# Designing a minibinder against a Strongyloidea SGNH domain-containing protein

The target was an SGNH domain-containing protein from Strongyloidea, possibly a single domain of it.

Target sequence: MFIVVYLLQALPSCIPDCVGTALAFTESGRPLRDIGDKLIIEDDFFARERIYEVEKRCRKCEIIDYFAVLADKEGHYLGYNPENNLMYLDREHHFNRFAKQRLQILYNRLAQEFESSKLFDHHEF

Starting binder sequence: QYFFFVISKDKGKKELRKGFNKFAEFPEDGNVSFVDEDSEEAEEEVKEVEDLFEELFGKRKKN

The predicted pose of the binder on its target:
Amino acid sequence: MFIVVYLLQALPSCIPDCVGTALAFTESGRPLRDIGDKLIIEDDFFARERIYEVEKRCRKCEIIDYFAVLADKEGHYLGYNPENNLMYLDREHHFNRFAKQRLQILYNRLAQEFESSKLFDHHEF
Amino acid sequence: QYFFFVISKDKGKKELRKGFNKFAEFPEDGNVSFVDEDSEEAEEEVKEVEDLFEELFGKRKKN
Repeated sequence: MFIVVYLLQALPSCIPDCVGTALAFTESGRPLRDIGDKLIIEDDFFARERIYEVEKRCRKCEIIDYFAVLADKEGHYLGYNPENNLMYLDREHHFNRFAKQRLQILYNRLAQEFESSKLFDHHEF
Repeated sequence: QYFFFVISKDKGKKELRKGFNKFAEFPEDGNVSFVDEDSEEAEEEVKEVEDLFEELFGKRKKN
């Protein structure tokens, strides 16, 4: 029996009322993308480093990093999509359907890589 | 909470897809899960990872 353990990489937190802040900002008549990075708190440094250390010391571990599908073109997680101005989080700071659609792309990609890059036989199990 | 998942490579393609789809639907649900039934060997390997987390992050929530 073989297993793979996936480690979920840290993301920056959203500010306490990021949905309310985003709504208030857009009521001024500006697109949400003009807010830049002001909806997030850069509090993920040490957690990310510790996750990398776990992966180094765990031969069966692989990191899942949501930056791959939620970060902008410059590699920054903003808590929203700057191309369509849609939030990724709801008022409870859970991922909404727009974020989950992007996460589905990530997990589809992982499933394909798992099926093709491993010596996966066509067992029914 | 830093979530982690455990996936057995002994499962067929359909069961693996179900597991990945479940993770995409509930991305904040960070309990250790197998896509199918547990085994003692898999639980030992998960325990090793849990011990490593406790060493590096300290004994916190088990979420």

All structures and binding effects described here were predicted by computation, and none is an experimental observation.

## The first helix and the paired strand

Step 1 made K13→E in the binder's first helix, and predicted binding was greatly improved. The lysine had rested against target E115, whereas the glutamate lay against target A111. Binder L16 gained contacts with target Y6 and A111, and binder R17 exchanged its salt bridge to target E115 for a hydrogen bond to target N108. Since a salt bridge was lost, better seating of the helix seemed a likelier cause than charge attraction. This design became the current lead.

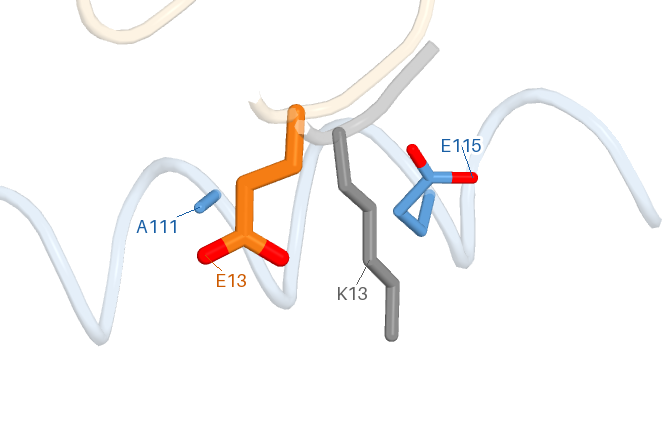
Binder K13→E, with the old side chain in gray laid onto the new pose, the new one in orange, and target A111 and E115 in blue. Each close-up shows one of several predicted models, with close polar atoms joined by dashes; the discussion ignores those that don't recur across predictions.

Step 2 combined S8→E in the first strand with E45→Y in the second helix, for a large predicted loss. Binder position 8 moved from target M1 to I3. The tyrosine reached target M1, I3 and K60 but lost the glutamate's contact with target V5. A charge beside nonpolar I3 or a bulky ring could each have been responsible, and neither mutation was kept.

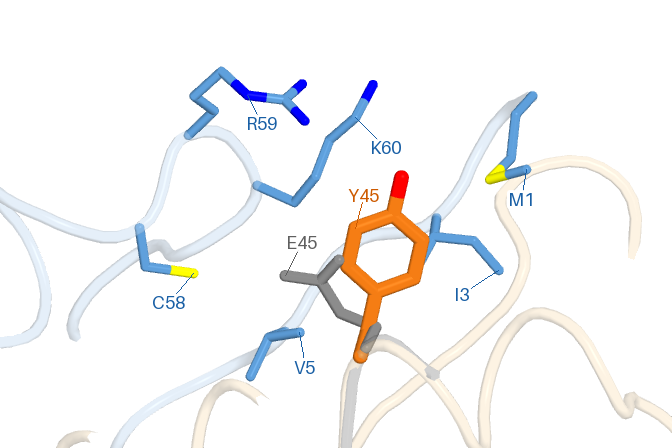
Binder E45→Y among target M1, I3, V5 and K60.

In step 3, the first-helix mutation E25→V was strongly disfavored by the calculation. The glutamate had formed a salt bridge with target K100, while the short, uncharged valine found no lasting partner. Losing that pair probably mattered, although binder E13 also moved close to the like charge of target E115, and hydrogen bonds to target N108 and K118 disappeared.

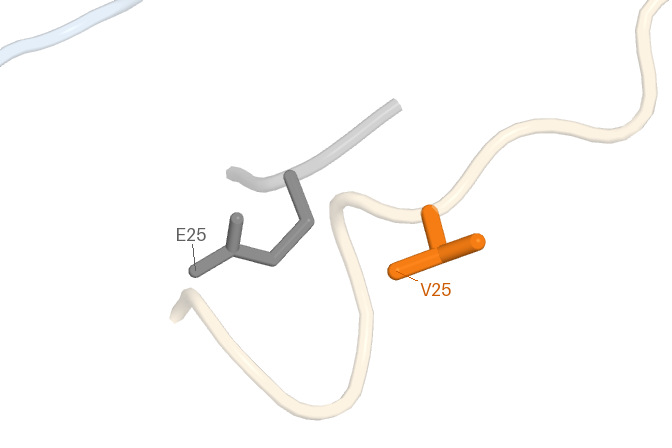
Binder E25→V, with no target residue near enough to be drawn.

Step 4 introduced F4→N and F5→D in the strand and N21→D and F23→I in the first helix, a set predicted to be very damaging. In the current lead, binder F4 had covered target V5 and L7, binder F5 had lain on target Y6, and binder F23 had touched target Y6, L8 and I64. Binder N21 had only grazed the surface. The variant could not be placed reliably, so its contacts were unknown. Stripping three aromatic rings from a hydrophobic interface was a plausible cause.

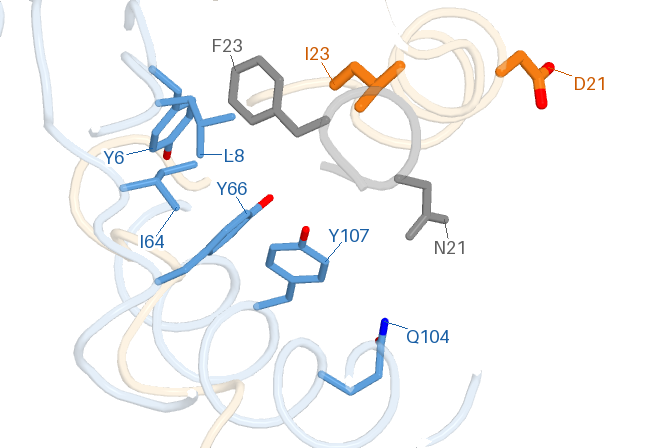
Binder F23→I and N21→D laid onto the earlier pose, near target Y6, L8, I64, Q104 and Y107.

Step 5 tried F5→R alone, and predicted binding was sharply reduced. The arginine kept the backbone hydrogen bond and packing with target Y6 and even reached target L8. Touching more residues need not help, however: a charged group is costly to draw out of water, and this mostly nonpolar patch probably offered little in return. Binder F20 also lost target I64, and binder E13 shifted toward the negative charge of target E115.

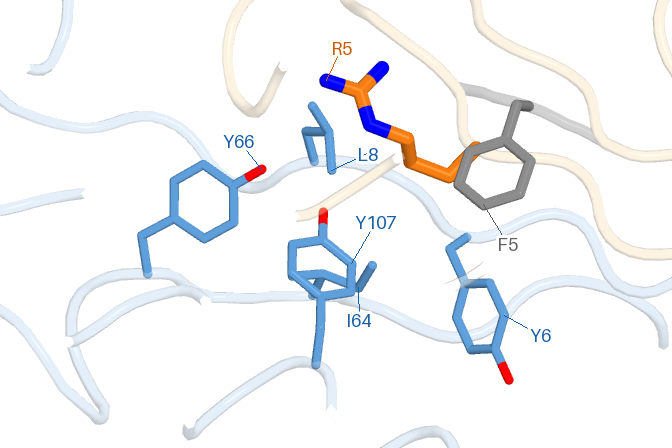
Binder F5→R beside target Y6, L8, I64, Y66 and Y107.

The mutations of step 6, F4→A, K9→N, E13→D and L56→N, were together predicted to be very harmful. Binder K9, in the loop after the strand, had been well connected, with a backbone pairing to target F2, packing on F2 and V4, hydrogen bonds to S117 and K118, and a salt bridge to D121. Asparagine lacks lysine's reach and charge. The set also removed hydrophobic surface at binder positions 4 and 56. No dependable pose emerged, and the blame could not be divided.

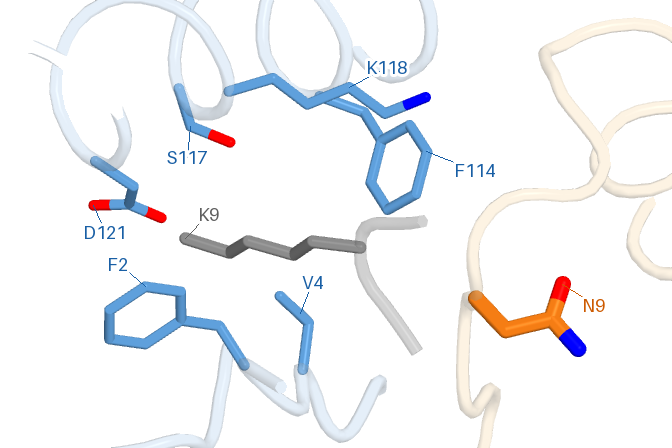
Binder K9→N laid onto the earlier pose, with target F2, V4, S117, K118 and D121.

## The two helices on either side of the strand

Step 7 made V49→A in the second helix and produced a large predicted loss. The valine had sat against target V5, and with alanine the complex could no longer be modelled with confidence. Only two methyl groups had been removed, which suggested that close packing here helped to hold the helix against the target's strand, or to maintain the binder's own fold.

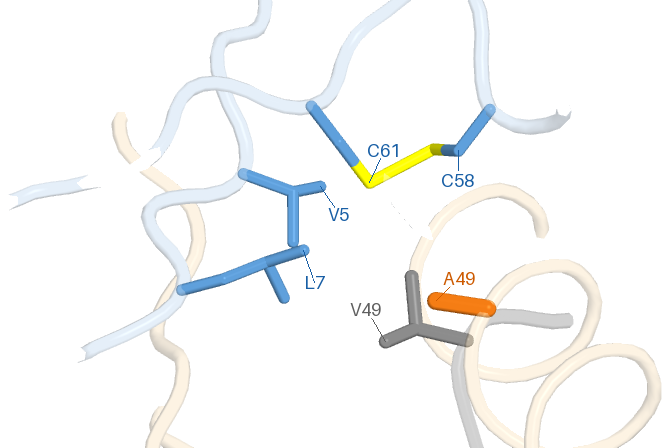
Binder V49→A near target V5, L7, C58 and C61.

Step 8 paired R17→Q in the first helix with E41→R in the second, and predicted binding was essentially unchanged. Glutamine kept the hydrogen bond to target Q104 but not the one to N108. Binder position 41 gave up target I3 and a salt bridge to target K60, and touched target M1 instead. Those polar links appeared dispensable, unless the two mutations offset each other. The current lead still carried only K13→E.

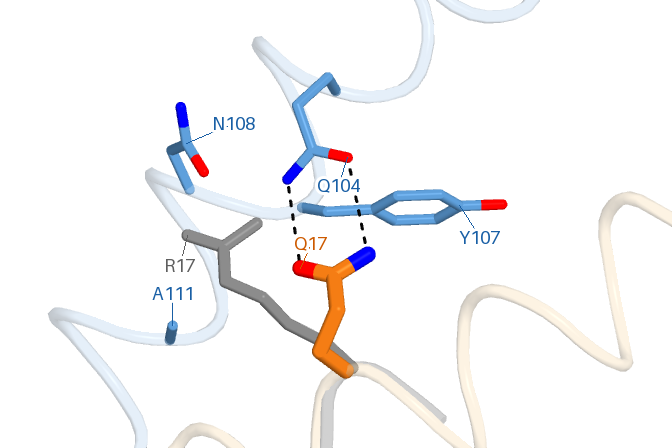
Binder R17→Q facing target Q104, Y107, N108 and A111.

In step 9, F5→L in the strand and A24→L in the first helix were predicted to be advantageous. Binder L5 preserved the backbone hydrogen bond and packing with target Y6 and, unlike arginine, kept the site nonpolar. Binder L24, like the alanine before it, only brushed the surface around target K100, L103 and Y107. Binder N21 gained a hydrogen bond to target Q104, while binder F23 lost target Y6. These small shifts did not reveal which leucine helped, and both entered the current lead.

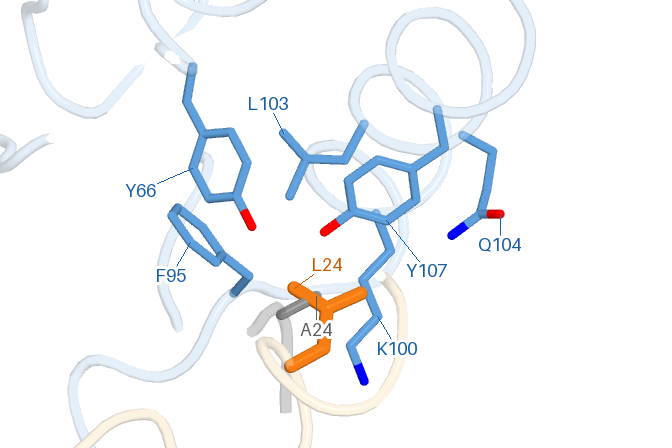
Binder A24→L beside target Y66, F95, K100, L103, Q104 and Y107.

Step 10 combined S8→E with A42→D, L52→W and F57→A in the second helix, and the calculation strongly disfavored the result. Binder F57 had lain across target A47, R50 and I51, and alanine held none of them. The tryptophan met the same target residues as the leucine had, V54 and R57, while both new acids sat loosely near target I3. Binder V49 also lost target V5. The missing ring was a natural suspect, but S8→E had now appeared in two rejected sets.

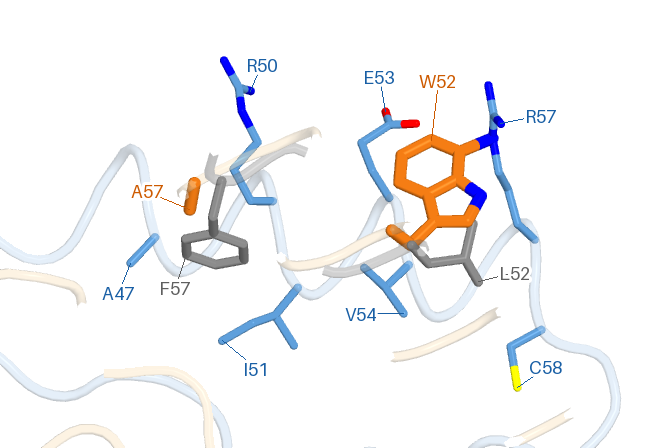
Binder L52→W and F57→A along target A47, R50, I51, V54 and R57.

Step 11 brought F3→Q in the strand, E45→T and L56→I in the second helix, and K62→D in the tail, for a predicted gain. Binder Q3 retained both the backbone hydrogen bond and the packing with target L8, so neither required a ring. Binder T45 stayed on target I3, left target V5, and replaced a salt bridge to target K60 with a hydrogen bond. Binder I56 kept target E53 and V54 and traded a backbone hydrogen bond to target R50 for packing against it. Position 62 had no stable contact in either form. The contacts did not clearly explain the gain, and all four mutations were carried forward.

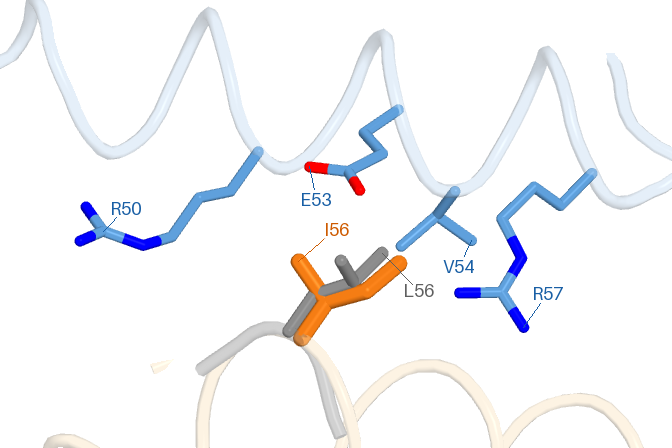
Binder L56→I against target R50, E53, V54 and R57.

## The surface around target F114

In step 12, L16→A in the first helix, V32→S in the second strand, E37→D in a loop and E50→K in the second helix reduced predicted binding. Binder L16 had spanned target Y6, A111 and F114, but alanine reached only F114, and binder K9 and K11 lost their backbone hydrogen bonds to target K118. Binder D37 picked up target M1, while positions 32 and 50 stayed out of contact. Thinner packing at position 16 may have been the cause, though an effect on the binder's fold was also possible. The set was dropped.

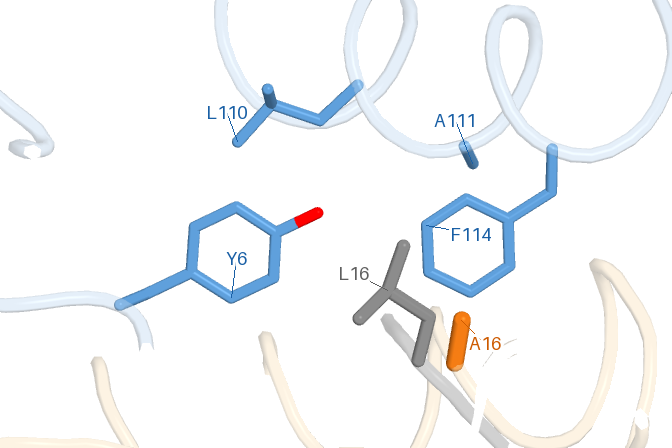
Binder L16→A with target Y6, L110, A111 and F114.

Step 13 tested S8→P at the end of the first strand and G12→S in the following loop, which were predicted to be tolerated. Both positions only skimmed the target before and after, the former near target F2 and I3 and the latter near target E115 and K118. Binder K9 gained target I3 and F114, perhaps balancing the loss of target Y6 by binder L16 and F20. The current lead was retained.

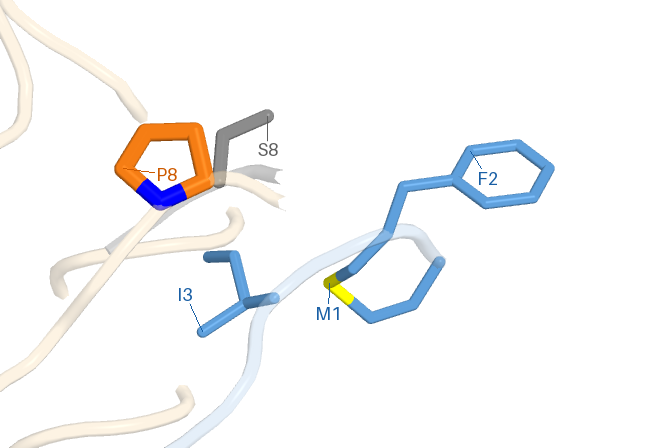
Binder S8→P next to target M1, F2 and I3.

Step 14, L16→V with N63→Q in the tail, left predicted binding about the same. Valine lost target Y6 but held both A111 and F114, whereas alanine had held only F114. A medium-sized hydrophobic side chain therefore seemed sufficient. Binder position 63 had no regular partner either way, and neither mutation was adopted.

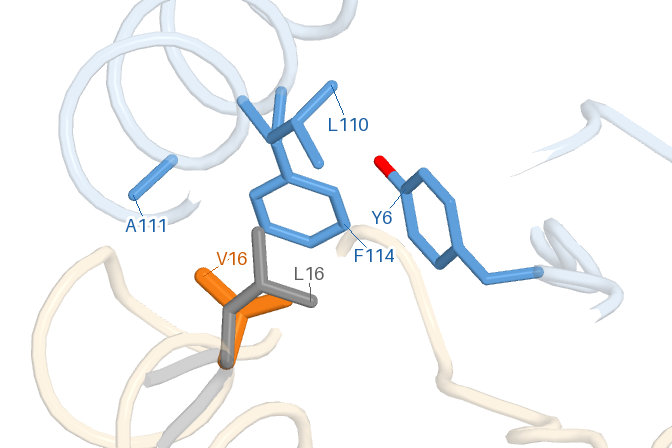
Binder L16→V with target Y6, L110, A111 and F114.

## The tail and the second helix

The tail mutation K61→A, in step 15, was predicted to be harmless but brought no gain. Neither side chain engaged the target consistently, which probably explained why the charge could go. The current lead stayed as it was.

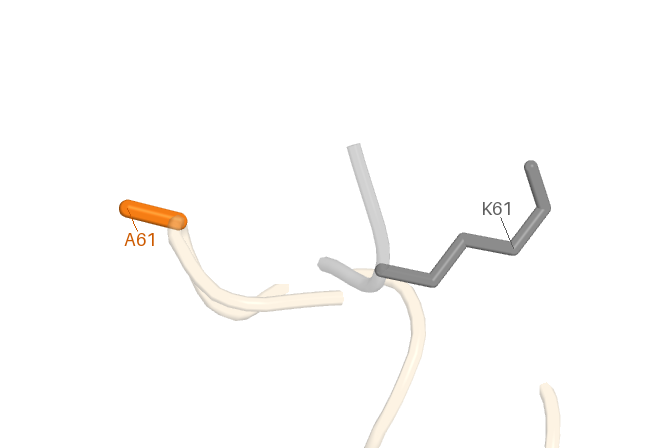
Binder K61→A, with no target residue within drawing range.

Step 16 made E50→K by itself, and the calculation showed no real preference. Neither glutamate nor lysine formed a lasting contact with the target. This suggested that the predicted loss in step 12 had come from the other mutations or from their combination. The lysine was not kept.

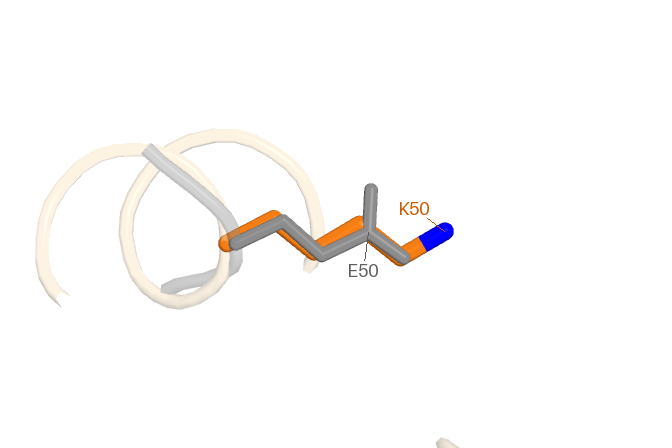
Binder E50→K, with no target residue close enough to show.

## The interface as a whole

The best design was the one from step 11, carrying F3→Q, F5→L, K13→E, A24→L, E45→T, L56→I and K62→D. Its predicted binding was far better than that of the starting design, and its interface was modelled with confidence.

Final binder sequence: QYQFLVISKDKGEKELRKGFNKFLEFPEDGNVSFVDEDSEEAEETVKEVEDLFEEIFGKRKDN

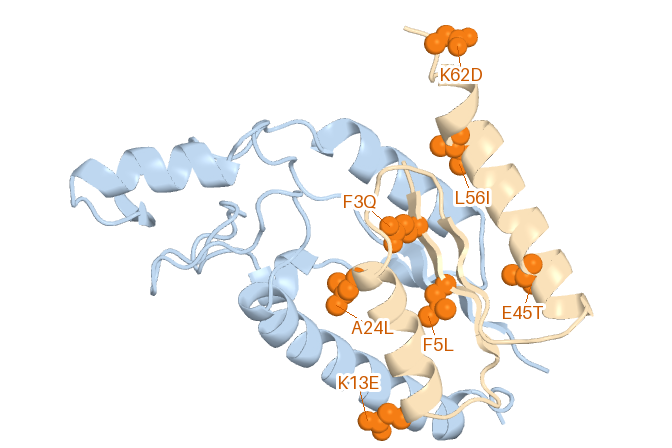
The whole final complex, with the target in pale blue, the binder in pale orange, and side chains that differ from the start as orange spheres.

The predictions favored a binder that paired its backbone with the target's N-terminal strand, joining binder positions 3, 5, 7 and 9 to target L8, Y6, V4 and F2. Nonpolar side chains at binder positions 4 to 7 covered that strand, with leucine accepted at position 5, and binder K9 reached target D121.

On one side, the favored design set hydrophobic L16, F20 and F23 against the target surface formed by Y6, L8, I64, Y107, L110, A111 and F114. Glutamate was preferred to lysine at binder position 13 and to valine at 25, although the salt bridge from E25 was absent from the final model. On the other side, binder V49 covered target V5, and hydrophobic binder residues 52, 53, 56 and 57 lined the target helix from R50 to R57.

The calculation most clearly disfavored arginine at binder position 5, valine at 25 and alanine at 49. Sets that removed the rings of F4, F23 or F57, or put glutamate at position 8, also fared poorly, though those mutations were never isolated. Binder positions 50, 61 and 63 accepted the substitutions tried with little predicted effect.